Nanobody variants against a RelE/ParE family toxin

The target is a type II toxin-antitoxin system RelE/ParE family toxin from Thermoleophilia.

Target sequence: MANDEPRAAMVAGPDGREVVLLARIRKDKIARDHPELVDRLDAVIETVAKPDHFEPDALPARTRFYRRNVGPSRWLMVVVSYEQQPTRIITALANRKDPKRWKP

Starting nanobody binder, numbered sequentially along the chain: QVQLQESGGGLVQAGGSLRLSCAASGSVGDIQMAGWYRQAPGKQREFVAISIFDAGYEAGSVKGRFTISRDNAKNTVYLQMNSLEPEDTAVYYCNVYTRGTTYWGQGTQVTVSA

Co-folded model of the target and the binder:
């Protein structure tokens, strides 16, 4: 049964393609490594749905979605991977530095 | 507003090649994200390729055969399709994300005969 892993959320990205947040990723990656985002799931999802900026990640088949001034830092960054189906969020973190390709 | 015009579709024999173009006109601005999708009769629309800035990614089913690219000076997105198979027969759609809005083309038919 492929793709029956529990999902914490689903959201359409800017290209209209569905992006999922697996419950495992929310619990075991985001909450563990970035506890400041535990109660900010809505902001994580909105960063994919309505990013202020996005650019390629250093690793292939990944995109960094950014939303500005949604706390706790200047930027919220959400990394999405297309490598597997369904397309999925693989991490999120708060970031003080402007994205490399950001042009205000 | 932005208008997208797809071209380059048609009938081709298996093993052949086509190059699809998607030309954007109007108030285009910087194209941040562009993509190709396809829909065969009786099937759901399927992701084919996406371009984000200078990076391109193709779906696993077409990787190695199809390549997305773009010419920003011409506001045009391309899909080079090589080693075409009958299973690639579909209407191919482009989209473009710019200035907070996603625009879609009306599609171009690609038919691959055995």
């Amino acid at each position: 049964m492929a793709n029956d892993e529990p999902r914490a959320a689903m959201v359409a990205g800017p290209d209209g393609r569905e992006v999922v947040l697996l419950a495992r990723i929310r619990k075991d990656k985001i909450a563990r490594d970035h506890p400041e985002l535990v109660d900010r799931l809505d902001a994580v999802i909105e960063t994919v749905a309505k990013p202020d900026h996005f650019e390629p990640d250093a690793l292939p088949a990944r995109t960094r979605f950014y939303r500005r001034n949604v706390g706790p830092s200047r930027w919220l960054m959400v990394v999405v991977s297309y490598e597997q189906q369904p397309t999925r969020i693989i991490t999120a973190l708060a970031n003080r530095k402007d994205p490399k390709r950001w042009k205000p | 507003q932005v208008q997208l015009q797809e071209s380059g579709g048609g009938l081709v024999q298996a093993g052949g090649s086509l190059r699809l173009s998607c030309a954007a006109s109007g108030s285009v601005g910087d194209i941040q994200m562009a993509g190709w999708y396809r829909q065969a009769p009786g099937k759901q629309r399927e992701f084919v390729a996406i371009s984000i800035f200078d990076a391109g990614y193709e779906a696993g089913s077409v990787k190695g055969r199809f390549t997305i690219s773009r010419d920003n000076a011409k506001n045009t997105v391309y899909l080079q399709m090589n080693s075409l198979e009958p299973e690639d027969t579909a209407v191919y759609y482009c989209n473009v994300y710019t200035r907070g809005t996603t625009y879609w083309g009306q599609g171009t038919q690609v038919t691959v005969s055995a």

Every structure and effect described here is a computed prediction, with no laboratory measurement behind it.

What happens when binder Gln32 and Met33, both in CDR1, become Phe?

Prediction: Affinity falls sharply. Both original side chains rest against target Phe54, and Met33 also reaches target Asp15. The variant has no reliable modelled pose, so its contacts are unknown, though two rigid rings may crowd this spot. The starting design remains the incumbent, the best so far.

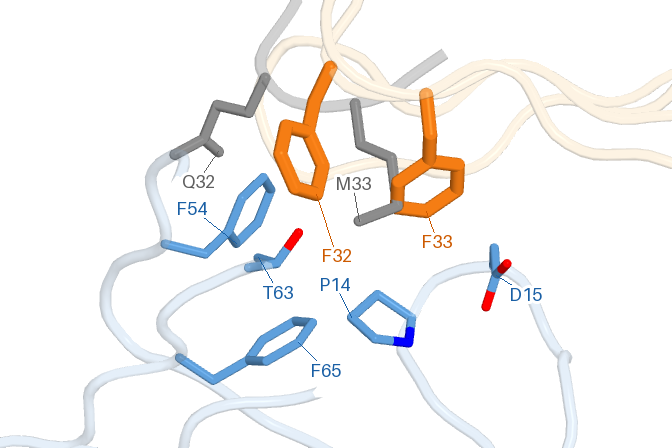
Gln32 to Phe and Met33 to Phe near target Asp15 and Phe54, with old side chains gray, new ones orange and target residues blue. Each close-up shows one of several predicted models, with close polar atoms joined by dashes; the text counts only contacts that most of the models share.

What does Met33 to Phe do alone?

Prediction: It scores below the incumbent, again without a dependable pose. In this background, flexible methionine may fit between target Asp15 and Phe54 more easily than a ring. The smaller loss suggests that Phe32 added to the previous penalty.

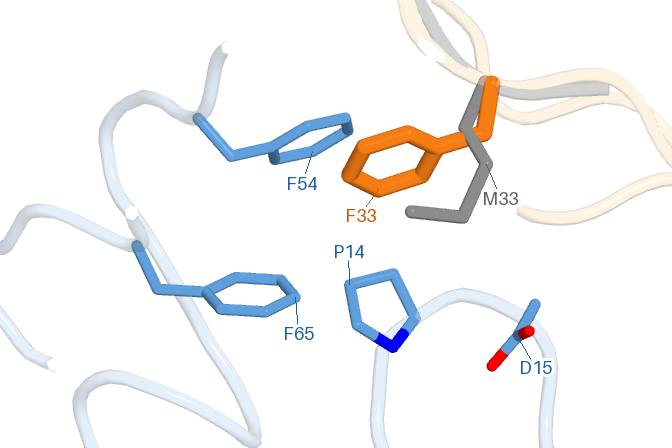
Met33 to Phe, laid onto the earlier design's pose, beside target Asp15 and Phe54.

How does Phe53 to Ser in CDR2 fare with Tyr97 to Trp in CDR3?

Prediction: The effect is strongly negative. Binder Phe53 lay against target Glu55, Pro56 and Arg101, and binder Tyr97 against target Pro14 and Phe54. Serine offers less surface and tryptophan needs more room, but with no trustworthy pose, neither can be singled out.

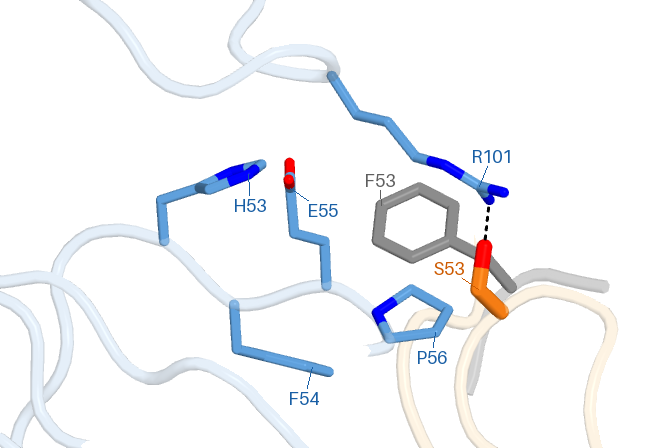
Phe53 to Ser near target Glu55, Pro56 and Arg101.

What about Met33 to Ala?

Prediction: This replacement is highly deleterious, and the binder cannot be placed with confidence. A methyl group is probably too short to reproduce methionine's packing against target Asp15 and Phe54.

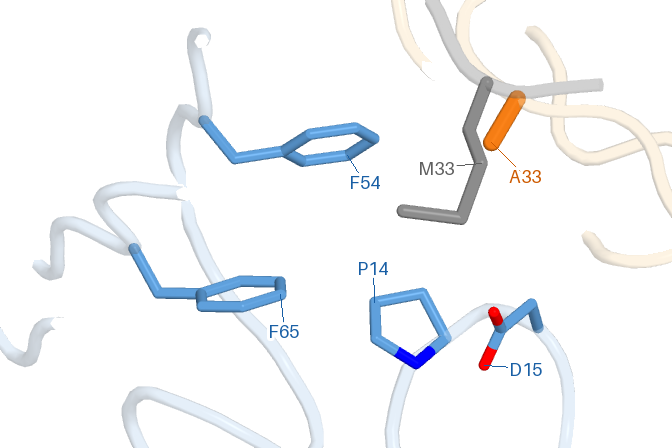
Met33 to Ala beside target Asp15 and Phe54.

What follows from Tyr57 to Phe in CDR2?

Prediction: The replacement is neutral. The ring keeps its contact with target Ala61 and adds target Tyr82, while binder Met33 gains target Phe65. The hydroxyl appears dispensable, but the incumbent stays.

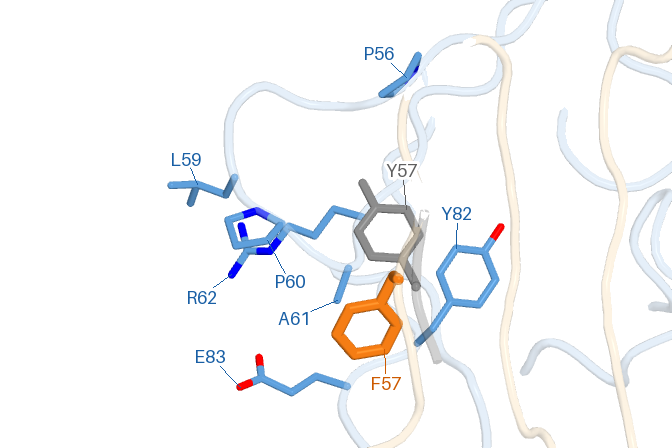
Tyr57 to Phe near target Ala61 and Tyr82.

How does the binder respond to Gln32 to His, Phe53 to Gly and Glu58 to Leu?

Prediction: Affinity drops steeply, and no reliable pose emerges. Gln32 had touched target Phe54, whereas Glu58 in CDR2 had no consistent partner. Glycine removes the ring that met target Glu55, Pro56 and Arg101 and may loosen the loop, but any of the replacements could contribute.

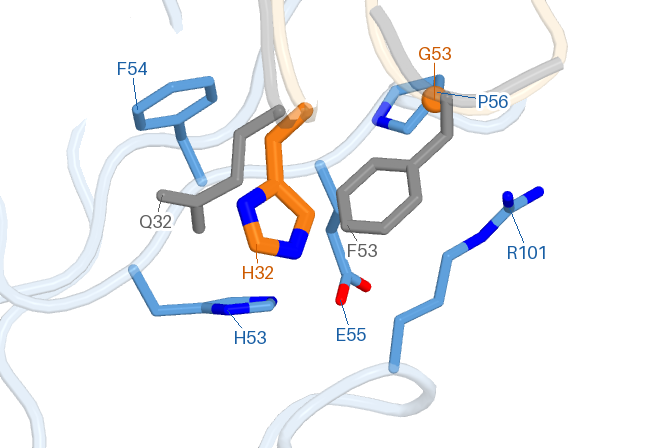
Phe53 to Gly and Gln32 to His, laid onto the earlier design's pose, near target Phe54, Pro56 and Arg101.

What comes of Ile52 to Val and Phe53 to Glu in CDR2, with Asn95 to Glu in CDR3?

Prediction: Affinity rises, and this variant becomes the incumbent. Binder Val52 keeps target Phe54 and Pro56 but gives up Glu55 and Thr63. Binder Glu53 still meets target Pro56 and replaces the ring's packing on target Arg101 with a salt bridge. Binder Glu95 looks less suitable, trading a hydrogen bond to the backbone of target Asp15 for a like charge beside that residue. In the framework, Tyr37 shifts its hydrogen bond from target Asp15 to Arg17. The salt bridge may help, but the gain belongs to the combination.

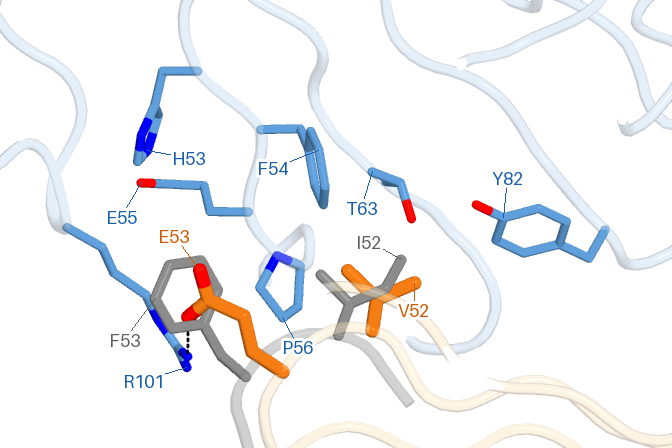
Ile52 to Val and Phe53 to Glu near target Phe54, Pro56 and Arg101.

What is the effect of Ile31 to Asn in CDR1?

Prediction: The effect is positive. Isoleucine had no stable contact, whereas asparagine packs against target Phe54 and hydrogen bonds to its backbone. A small amide plausibly suits the polar backbone of this target strand. Binder Tyr37 returns from target Arg17 to bond with the side chain and backbone of Asp15. Binder Ile50 also reaches target Asp15, while Met33 leaves it and Gln32 draws back from target Phe54. Asn31 is carried forward.

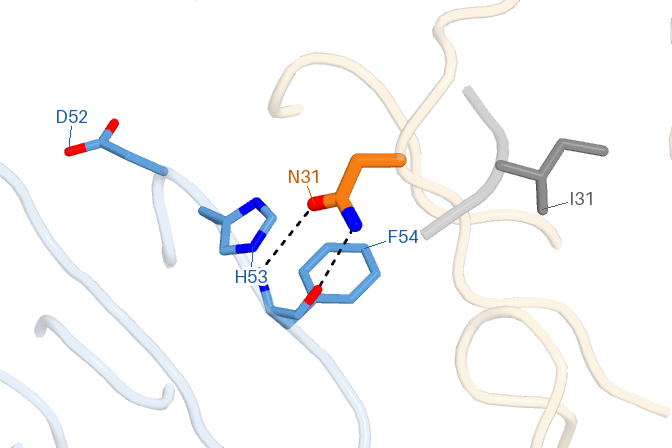
Ile31 to Asn, with the old binder laid onto the new pose, beside target His53 and Phe54.

How does Gln32 to Ile fare together with Glu95 to Asn?

Prediction: The pair scores above the incumbent and takes its place. Position 32 only grazes target Phe54, before and after. Asn95 restores the hydrogen bond to the backbone of target Asp15 and removes a negative charge next to it, a likely though unisolated source of the gain. Binder Asn31 adds a hydrogen bond to target His53, and binder Met33 reaches target Pro14. Binder Glu53 loses its salt bridge, so that link seems inessential.

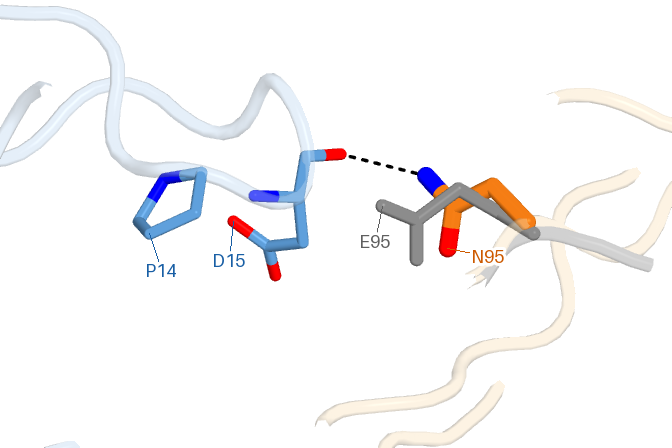
Glu95 to Asn beside target Pro14 and Asp15.

What happens with Asp54 to Lys and Tyr57 to Phe in CDR2, plus Gly100 to Glu in CDR3?

Prediction: The combination is strongly deleterious. Binder Asp54 formed a salt bridge with target Arg101, while lysine finds no regular partner. Binder Gly100 only brushed target Lys50, but glutamate puts a like charge near target Asp52. Phe57 keeps tyrosine's contacts with target Ala61 and Tyr82 and was neutral earlier, so suspicion falls on the two charge changes.

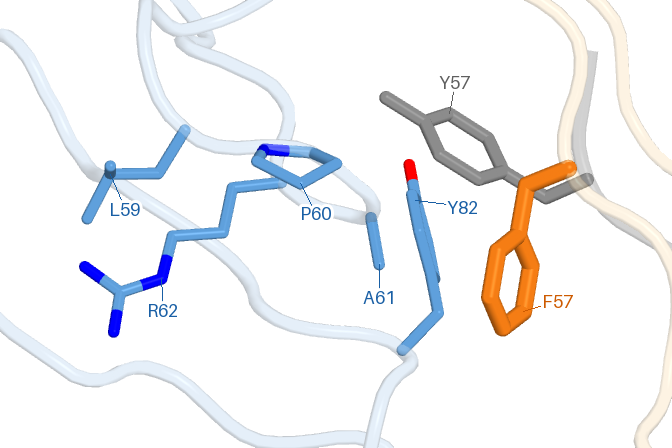
Tyr57 to Phe near target Ala61 and Tyr82.

What does Tyr97 to Gly do?

Prediction: Affinity falls. Tyrosine lay against target Pro14, Pro51 and Phe54 and hydrogen bonded to the Pro51 backbone, whereas glycine only skims target Pro14, Asp15 and Phe54. Binder Asn31 also loses its bond to target His53. Binder Glu53 regains its salt bridge, but that apparently cannot make up for the missing ring.

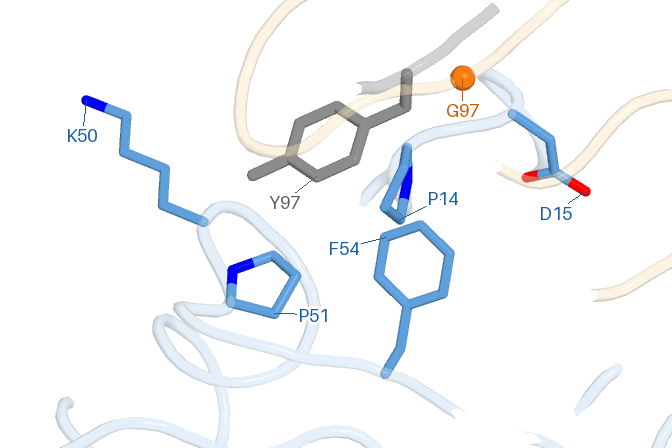
Tyr97 to Gly near target Pro14, Pro51 and Phe54.

What about Met33 to Phe combined with Ala55 to Ser in CDR2?

Prediction: The variant scores level with the incumbent and is not kept. Binder Phe33 retains target Phe54 and Phe65 and exchanges Pro14 for Asp15, while binder Ser55 sits against target Pro56 as alanine did. Phe33 was deleterious in the starting design, so its effect seems to depend on context, whether Ser55 or the replacements adopted since.

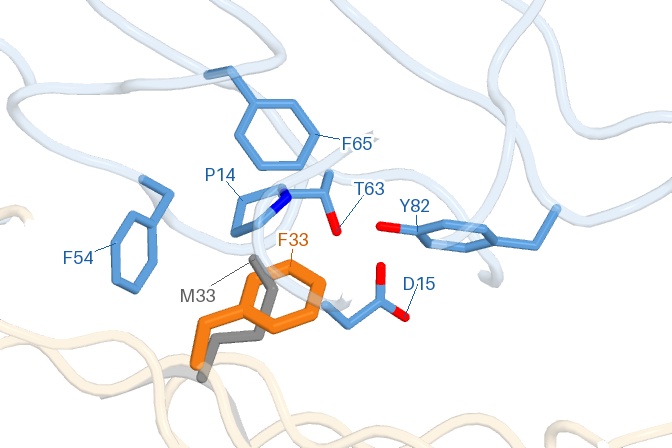
Met33 to Phe near target Asp15, Phe54 and Phe65.

How do Asn31 to Tyr, Ala55 to Pro and Gly100 to Pro fare together?

Prediction: The effect is heavily negative, with no credible pose. Tyrosine removes the amide of a residue that hydrogen bonded to target His53 and the Phe54 backbone. The prolines could distort the binder loops facing target Pro56 and Lys50. These possible causes cannot be separated.

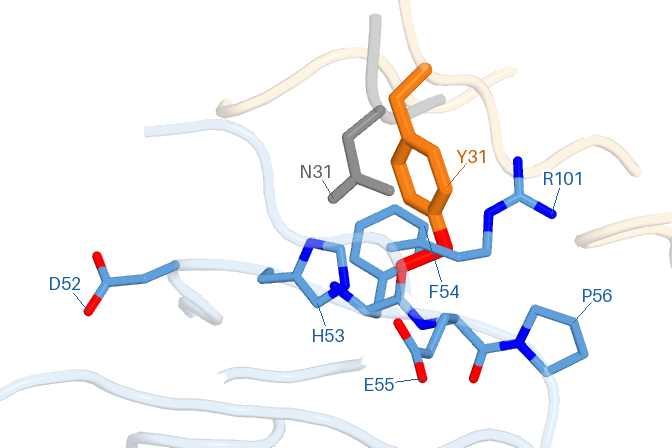
Asn31 to Tyr near target His53 and Phe54.

What is the effect of Tyr97 to Phe?

Prediction: Affinity is essentially unchanged, and the incumbent stays. The hydrogen bond to the backbone of target Pro51 disappears, but the ring still covers target Pro14, Pro51 and Phe54. Packing seems to matter more here than the hydroxyl.

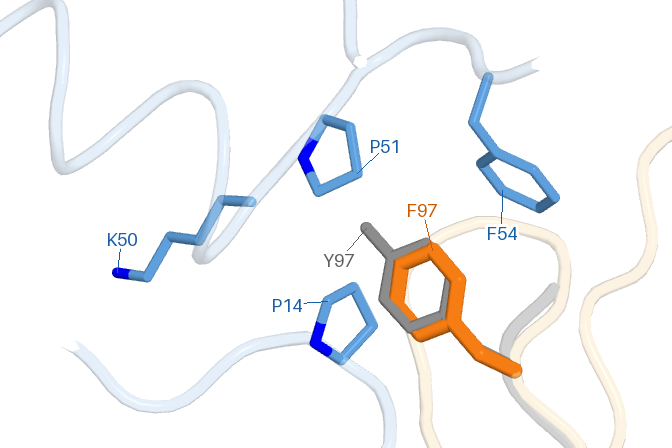
Tyr97 to Phe near target Pro14, Pro51 and Phe54.

What is the effect of Tyr97 to Met?

Prediction: It scores far below the incumbent. Methionine reaches target Pro14 and Phe54 but loses Pro51 entirely. Binder Tyr37 loses its bond to the backbone of target Asp15, and binder Ile50 leaves that residue. A flat ring probably fits these prolines better than a flexible chain, although the contacts do not explain why methionine fares worse than glycine.

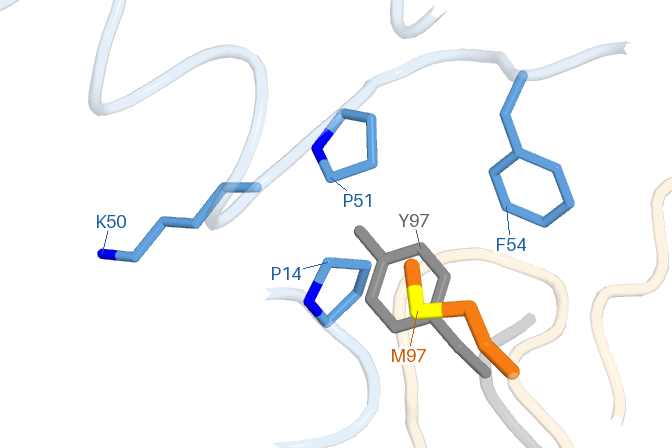
Tyr97 to Met near target Pro14, Pro51 and Phe54.

What follows from Glu53 to Trp?

Prediction: The replacement is neutral and is not adopted. Glutamate touched only target Pro56, while tryptophan also lies against target Glu55 and Arg101 and hydrogen bonds to the backbone of target Phe54. The position accepts very different side chains, and extra contacts need not raise predicted affinity.

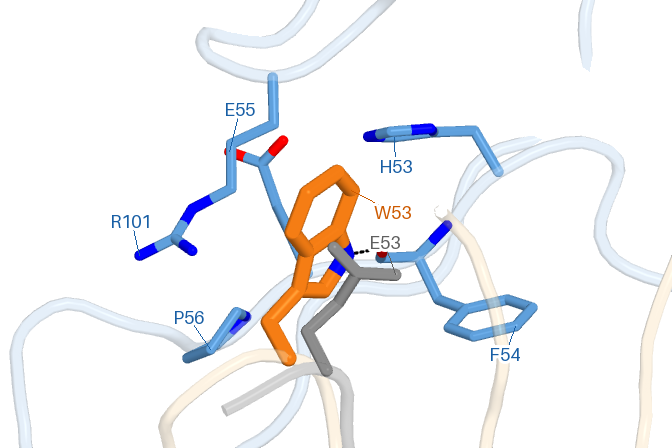
Glu53 to Trp near target Phe54, Glu55, Pro56 and Arg101.

What comes of Met33 to Ile, Tyr57 to Phe and Gly100 to Asp?

Prediction: The variant scores below the incumbent. Binder Ile33 keeps target Pro14, Phe54 and Phe65, binder Phe57 keeps target Ala61 and Tyr82, and binder Asp100 only brushes target Lys50, as glycine did. These unchanged contacts leave the loss unexplained.

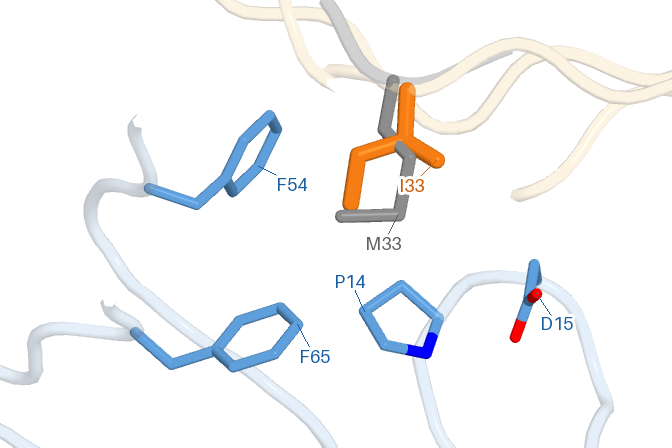
Met33 to Ile near target Pro14, Phe54 and Phe65.

The best design overall carries Ile31 to Asn, Gln32 to Ile, Ile52 to Val and Phe53 to Glu, with position 95 back at its original Asn. Its predicted affinity is far above that of the start, and its interface is modelled with confidence.

Final binder sequence: QVQLQESGGGLVQAGGSLRLSCAASGSVGDNIMAGWYRQAPGKQREFVAISVEDAGYEAGSVKGRFTISRDNAKNTVYLQMNSLEPEDTAVYYCNVYTRGTTYWGQGTQVTVSA

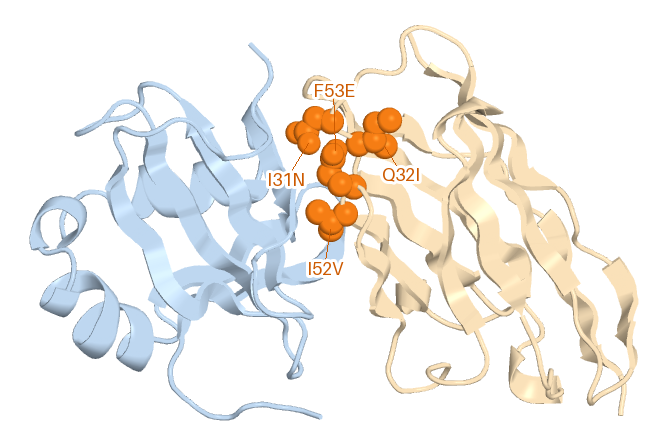
The whole final complex, with the target pale blue, the binder pale orange and side chains that differ from the start as orange spheres.

The predictions favor a binder that surrounds target Phe54: Asn31 to hydrogen bond with that strand, a sizeable hydrophobic side chain at 33, most dependably Met, and Tyr or Phe at 97 to cover target Pro14 and Pro51 as well. The loop at target Pro14 and Asp15 appears to suit uncharged hydrogen-bonding partners, supplied by binder Tyr37, Asn95 and Thr102. In CDR2, the favored arrangement has Val52 against target Glu55 and Thr63, Asp54 paired with target Arg101, Ala or Ser at 55 against target Pro56, and a ring at 57 near target Ala61 and Tyr82. Binder position 53 takes Glu or Trp.

The clearest replacements to avoid are Ala at 33 and Gly or Met at 97. Caution also applies to an acid at 95 or 100, Lys at 54, Ser or Gly at 53, Tyr at 31, rings at 32 and prolines at 55 or 100, though the predictions for these come only from combined replacements.